Shaping a minibinder against a host range protein

The binder covers a patch of the target, a host range protein, where two helices offer a mix of greasy and polar side chains, bordered by loops and the edge of a sheet.

The target sequence is: MITVNRCTERASAIVWTVEYLGLPEGFTTLSEYADYVDELMDDAGYEEFYFKTAEGYPVAYVALCISNDIHHKGDILDITNIVLKPRTGFAPWVWRWVYAEATRRGCQWVSRCEHEHDGSIRNVFKRV

The 64-residue starting binder is: MDFGFLKDMSDEEKFNYLKEFLEENGSKMSKRELIELFDEAMKVLSPKERQQFLGLIFDELFRR

Predicted structure:
Amino acid sequence: MITVNRCTERASAIVWTVEYLGLPEGFTTLSEYADYVDELMDDAGYEEFYFKTAEGYPVAYVALCISNDIHHKGDILDITNIVLKPRTGFAPWVWRWVYAEATRRGCQWVSRCEHEHDGSIRNVFKRV
Amino acid sequence: MDFGFLKDMSDEEKFNYLKEFLEENGSKMSKRELIELFDEAMKVLSPKERQQFLGLIFDELFRR
């Protein structure tokens, strides 16, 4: 059974991201990255969630907001950041929750960024 | 904090020292101090040990 809780501290998610993915290009220290993420996320008004097992172990972190753009009719549930613990099998459950949340909020779309092999970023939009 | 004195130790000795430091002091350290501890540890640890130590930092942060 997975529980979803509003995030009250982001430091764990930041460290977890770096543990799993490494420091993003251009950052030399964890402190530098943490400061950058905190400044952006604190100003942006994202909603942040931890996904935990019944035992309390984290399996995912999701940051999201509602957005709009001229290329998509209706509200977009924008998945701004998502970290999935690898090899746990919970990714489908997390994505089902995301689409259920989009439906509950009346969004027409779910969007996320996919990082391409060549370093480019592709925005993916899926109809709810 | 500065762990430069560890440079002459073996990789195992460096890691064990930092692990014991975290075990003894970690519950008293702020989130900022734990992040800074990793930055200082990174200066002396190998990439493999950095990864292992970052996991210990995560565990300490998540406990809160």

All structures and binding outcomes here are computed, and none has been measured in an experiment.

The binder's second helix meets the target around L30 and S31, while its third lies along the target helix that includes A11 through E19 and reaches toward P58. Each candidate mutates the template, the best design so far, and replaces it only by improving on it.

With F to D at position 58, in the third helix, predicted affinity falls. The phenylalanine rests against the target's S12, W16 and P58, while the aspartate version has no reliable docked arrangement. A charge is probably costly to bury beside those rings.

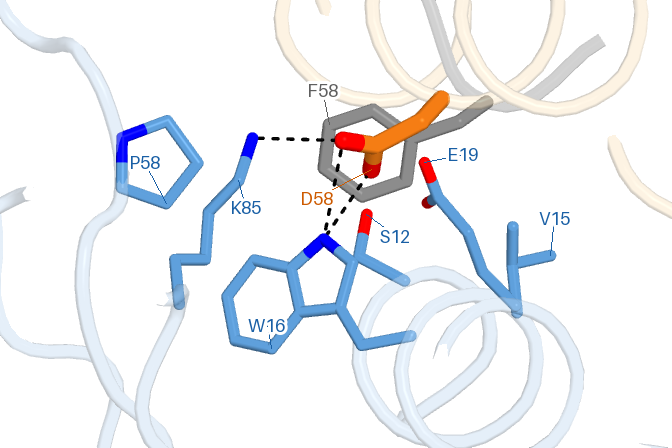
F to D at position 58 near the target's S12, W16 and P58, with the old side chain gray, the new one orange and target residues blue. Throughout, dashed lines are the polar contacts of just the one model drawn; only those that persist from model to model count as bonds in the text.

Next to the template, a candidate with D to V at position 39, in the second helix, is predicted to bind worse. The aspartate touches the target's T29 and hydrogen-bonds to S31 and to the backbone of L30 and S31. Valine's side chain cannot make those bonds, and the docking becomes uncertain.

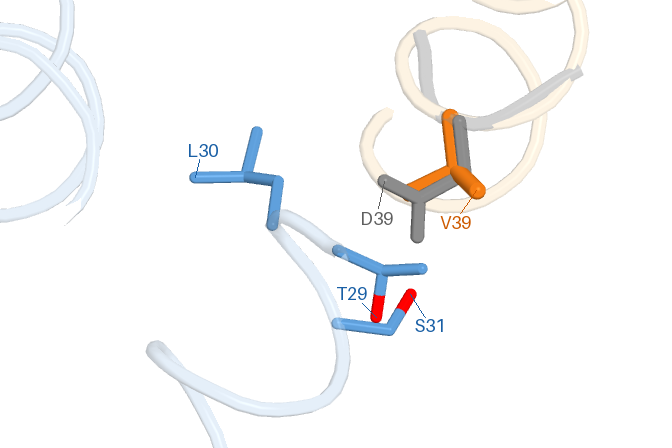
D to V at position 39, overlaid on the template's pose, with the target's T29, L30 and S31.

Bearing G to R at position 55 and F to Y at position 58, the binder is expected to bind less strongly. The glycine only grazes the target's E19. Arginine could in principle pair with that acid, and tyrosine retains a ring, but no convincing complex emerges. Either mutation could be responsible.

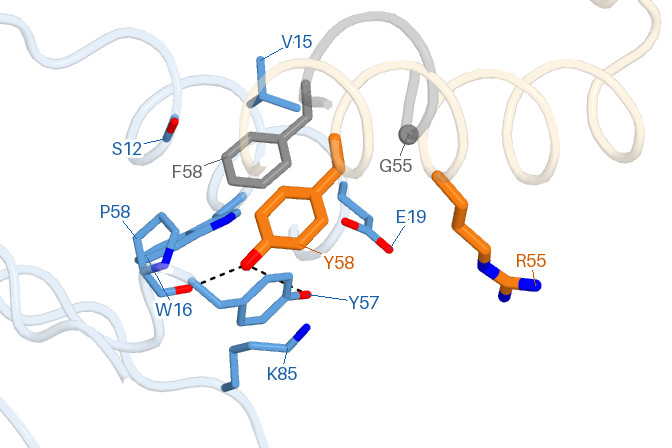
G to R at position 55 and F to Y at position 58, near the target's W16, E19 and P58.

Under F to E at position 62, near the binder's tail, the modelled interaction is disfavored. The phenylalanine lies against the target's K52 and P58, with a backbone hydrogen bond to S12. Glutamate leaves the binder's placement unsettled, suggesting that a nearby lysine cannot compensate for lost nonpolar contact.

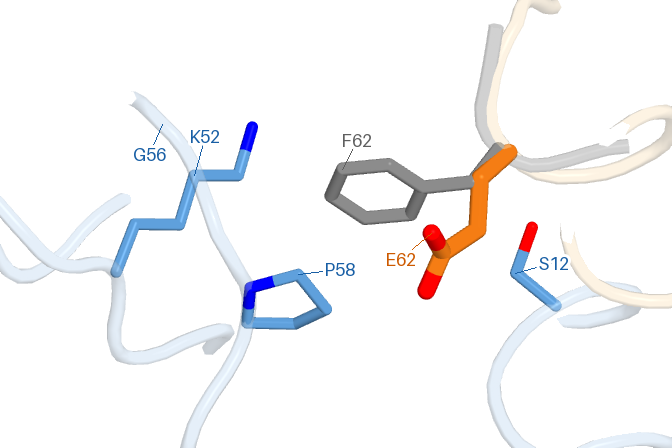
F to E at position 62, overlaid on the template's pose, with the target's S12, K52 and P58.

With D to H at position 39, computed affinity drops, again without a dependable pose. Histidine can hydrogen-bond, but the target's L30 and S31 begin a helix, where exposed backbone NH groups typically suit a compact, negative acceptor. That could explain why both valine and histidine fall short. The starting design remains the template.

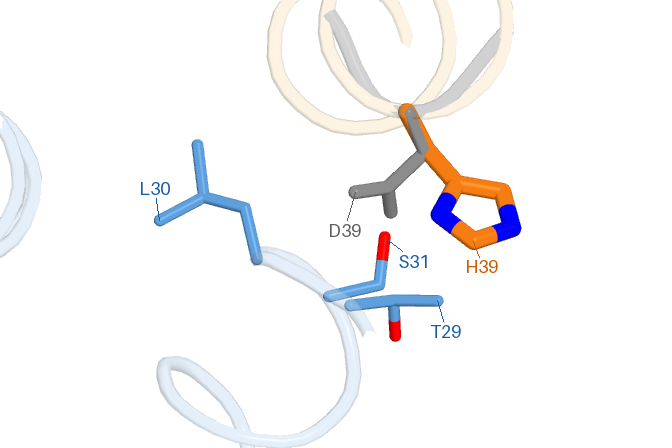
D to H at position 39, overlaid on the template's pose, beside the target's T29, L30 and S31.

Compared with the template, the candidate combining I to Y at position 35 and F to I at position 62 is predicted to bind far better. In the second helix, tyrosine keeps isoleucine's contacts with the target's L30 and S31 and extends to A11 and A34. At 62, isoleucine keeps P58 but gives up K52 and the bond to S12. The tyrosine's wider reach is a plausible explanation, though neither mutation is tried alone. Both enter the template.

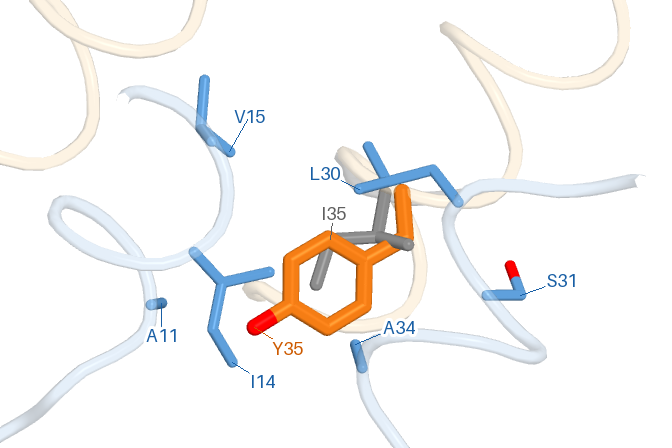
I to Y at position 35, with the target's A11, L30, S31 and A34.

Carrying K to T at position 31, the binder is expected to bind more strongly. This second-helix lysine leans on the target's A11, which the shorter threonine only brushes. The contacts do not explain the gain, but the threonine is carried forward.

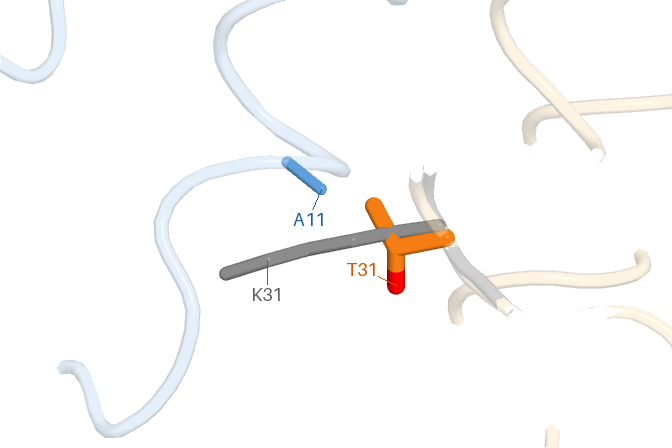
K to T at position 31, beside the target's A11.

With F to W at position 58, the predicted interaction is less favorable. In this template, phenylalanine touches the target's S12, W16, Y57 and P58. Tryptophan keeps them all and adds V15, so the larger ring may simply fit less comfortably. Phenylalanine stays.

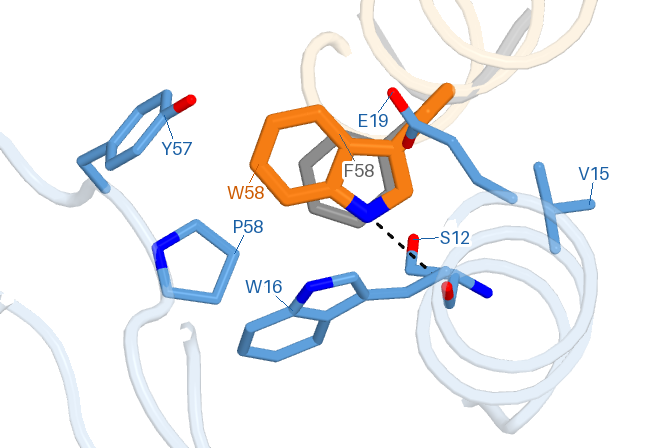
F to W at position 58, among the target's S12, V15, W16, Y57 and P58.

With Y to T at position 35 and E to F at position 36, modelled affinity falls sharply, and the binder has no trustworthy placement. Threonine is probably too short to span the target's A11 to A34 as tyrosine does. The glutamate hardly reaches the target's S31, but its replacement may also contribute.

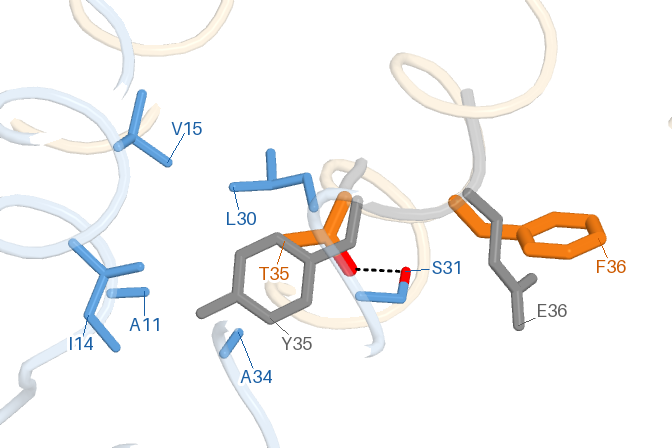
Y to T at position 35 and E to F at position 36, near the target's A11, L30, S31 and A34.

Next to the template, G to N at position 55 gives about equal predicted binding. Asparagine turns a glancing contact with the target's E19 into packing and a hydrogen bond, and the binder's L61 picks up the target's S12. The new bond may only replace one with water. The template keeps glycine.

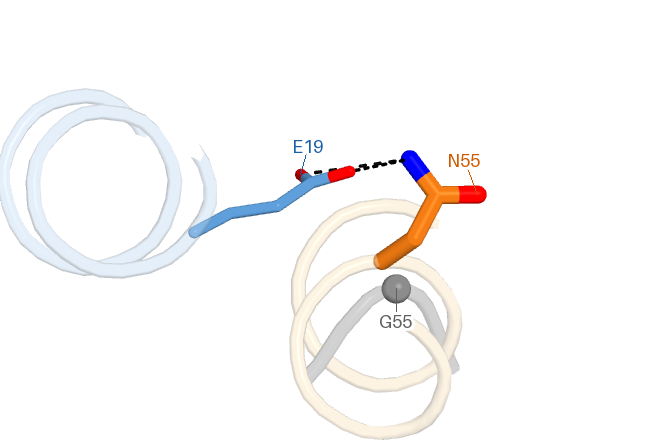
G to N at position 55, beside the target's E19.

Bearing I to W at position 62, the binder is predicted to bind more strongly. Isoleucine here touches the target's Y57 and P58. Tryptophan spreads over Y50, K52 and P58 and hydrogen-bonds to the backbone of G56, although the binder's F58 loses touch with the target's Y57. A broad ring with an NH donor seems well suited to this junction of strand and loop. Tryptophan joins the template.

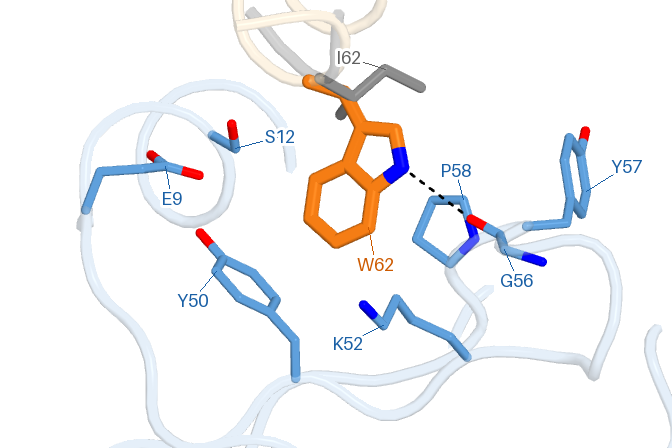
I to W at position 62, with the target's Y50, K52, G56 and P58.

Under L to M at position 54, in the third helix, the computed interaction is strongly disfavored. Leucine nestles against the target's V15, V18 and E19, and methionine retains these while reaching L30. The contacts offer no clear reason for the loss; perhaps leucine's branched shape fits better than a flexible chain. Leucine stays.

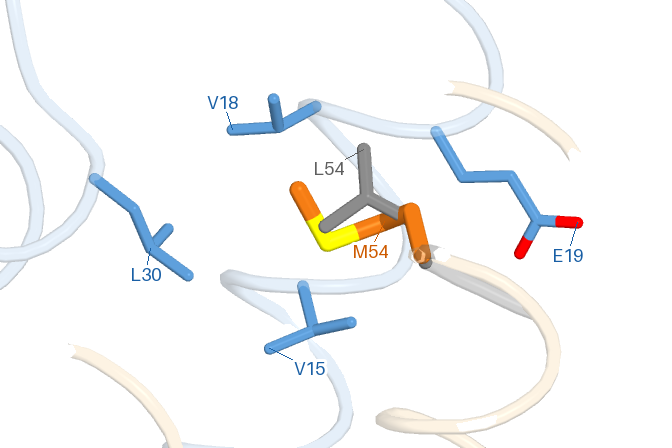
L to M at position 54, with the target's V15, V18, E19 and L30.

With F to N at position 58, predicted affinity drops steeply. Asparagine hydrogen-bonds to the target's S12 and touches V15, but abandons W16 and P58. The polar bond appears to be a poor trade for phenylalanine's packing against those rings.

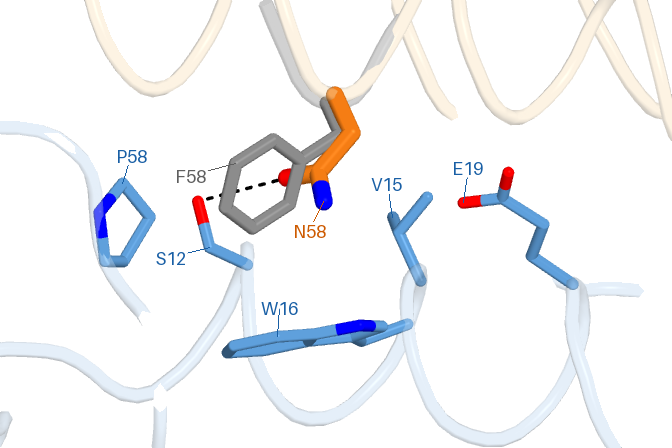
F to N at position 58, near the target's S12, V15, W16 and P58.

Against the template, I to L at position 57 is expected to bind about equally well. Both similarly sized side chains reach from the third helix to the target's V15. The binder's W62 loses its bond to the target's G56, so that bond may not be essential. Isoleucine is retained.

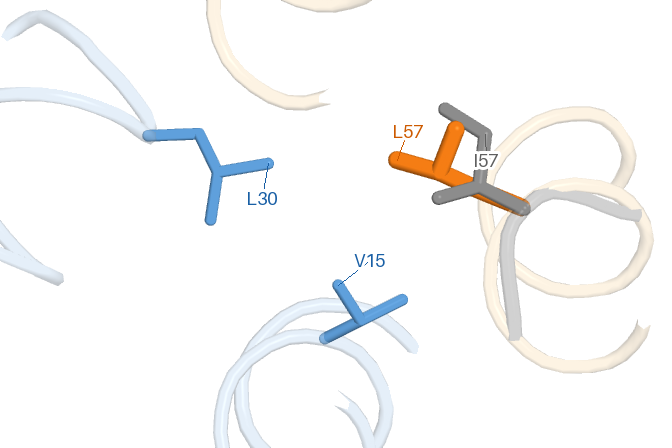
I to L at position 57, near the target's V15 and L30.

Carrying F to I at position 58 and W to Y at position 62, the binder is predicted to bind much less strongly. Isoleucine touches the target's V15 and W16 but loses S12 and P58. Tyrosine leaves Y50, K52 and G56 for Y57 and P58, hydrogen-bonding to W16 and the P58 backbone. The binder's I57 and L61 also lose the target's V15, suggesting a shifted helix that cannot be pinned on either mutation.

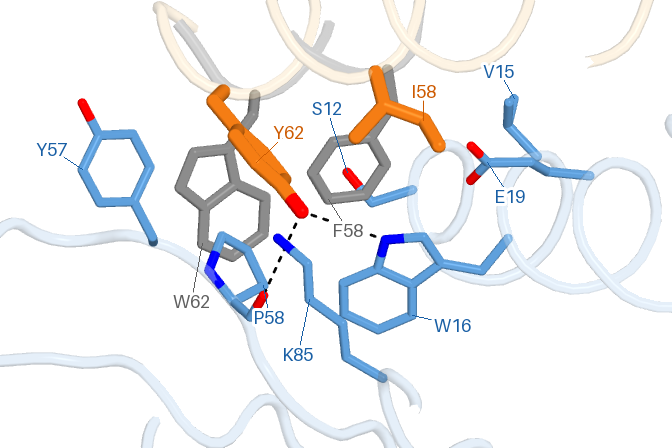
F to I at position 58 and W to Y at position 62, near the target's V15, W16, Y57 and P58.

With G to A at position 55 and W to M at position 62, the modelled interaction is heavily disfavored. Alanine, like glycine, only skims the target's E19. Methionine keeps P58 but surrenders Y50, K52 and the bond to G56. That shrinking footprint is the likelier cause, though alanine is not tried alone.

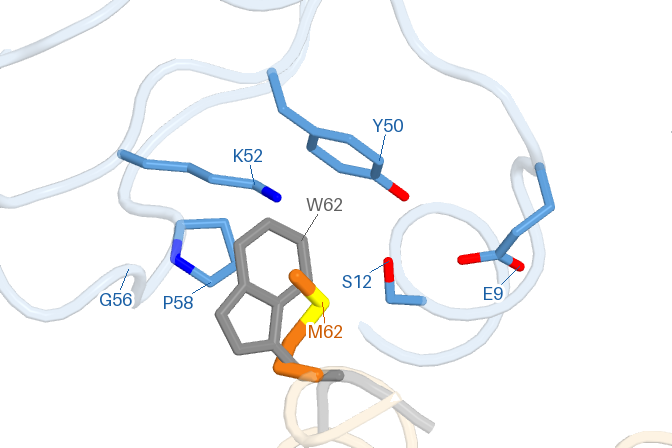
W to M at position 62, with the target's Y50, K52, G56 and P58.

With R to E at position 32 and L to E at position 54, predicted affinity plunges, and no credible complex forms. The second-helix arginine makes a salt bridge with the target's D35, and the leucine covers V15 and V18 beside E19. Each glutamate would put a negative charge near a target acid, so either or both could be at fault.

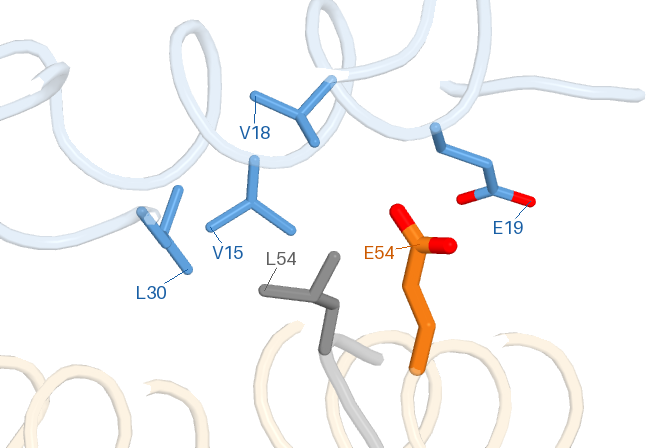
L to E at position 54, with the target's V15, V18, E19 and L30.

The best design overall carries K to T at position 31, I to Y at position 35 and F to W at position 62. It has a confidently modelled interface and is predicted to bind far better than the start.

Its sequence is: MDFGFLKDMSDEEKFNYLKEFLEENGSKMSTRELYELFDEAMKVLSPKERQQFLGLIFDELWRR

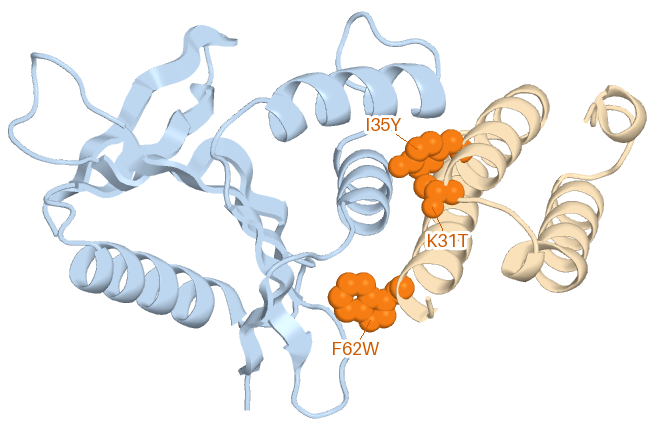
The final complex, with the target pale blue, the binder pale orange and the side chains that differ from the start as orange spheres.

On the binder's second helix, the predictions favor Y35 stretching from the target's A11 and V15 to L30, S31 and A34, with D39 bonding to L30 and S31. Binder F38 adds packing on L30, R32 pairs with the target's D35, and threonine is preferred to lysine at 31.

On the third helix, they favor well-fitted hydrophobic side chains: L54 against the target's V15 and V18, F58 against W16 and P58, and the larger W62 across Y50, K52 and P58. Binder position 57 accepts isoleucine or leucine, and 55 glycine or asparagine. Binder Q51 and L61, never varied, contact the target's E19 and the A11, S12 and V15 patch respectively.

The predictions argue against acids at binder positions 58 and 62, against disturbing L54, D39 or F58, and against assuming that an extra contact helps. This target appears to want the right shape at each nonpolar site, with polar partners placed where it offers backbone groups or a complementary charge.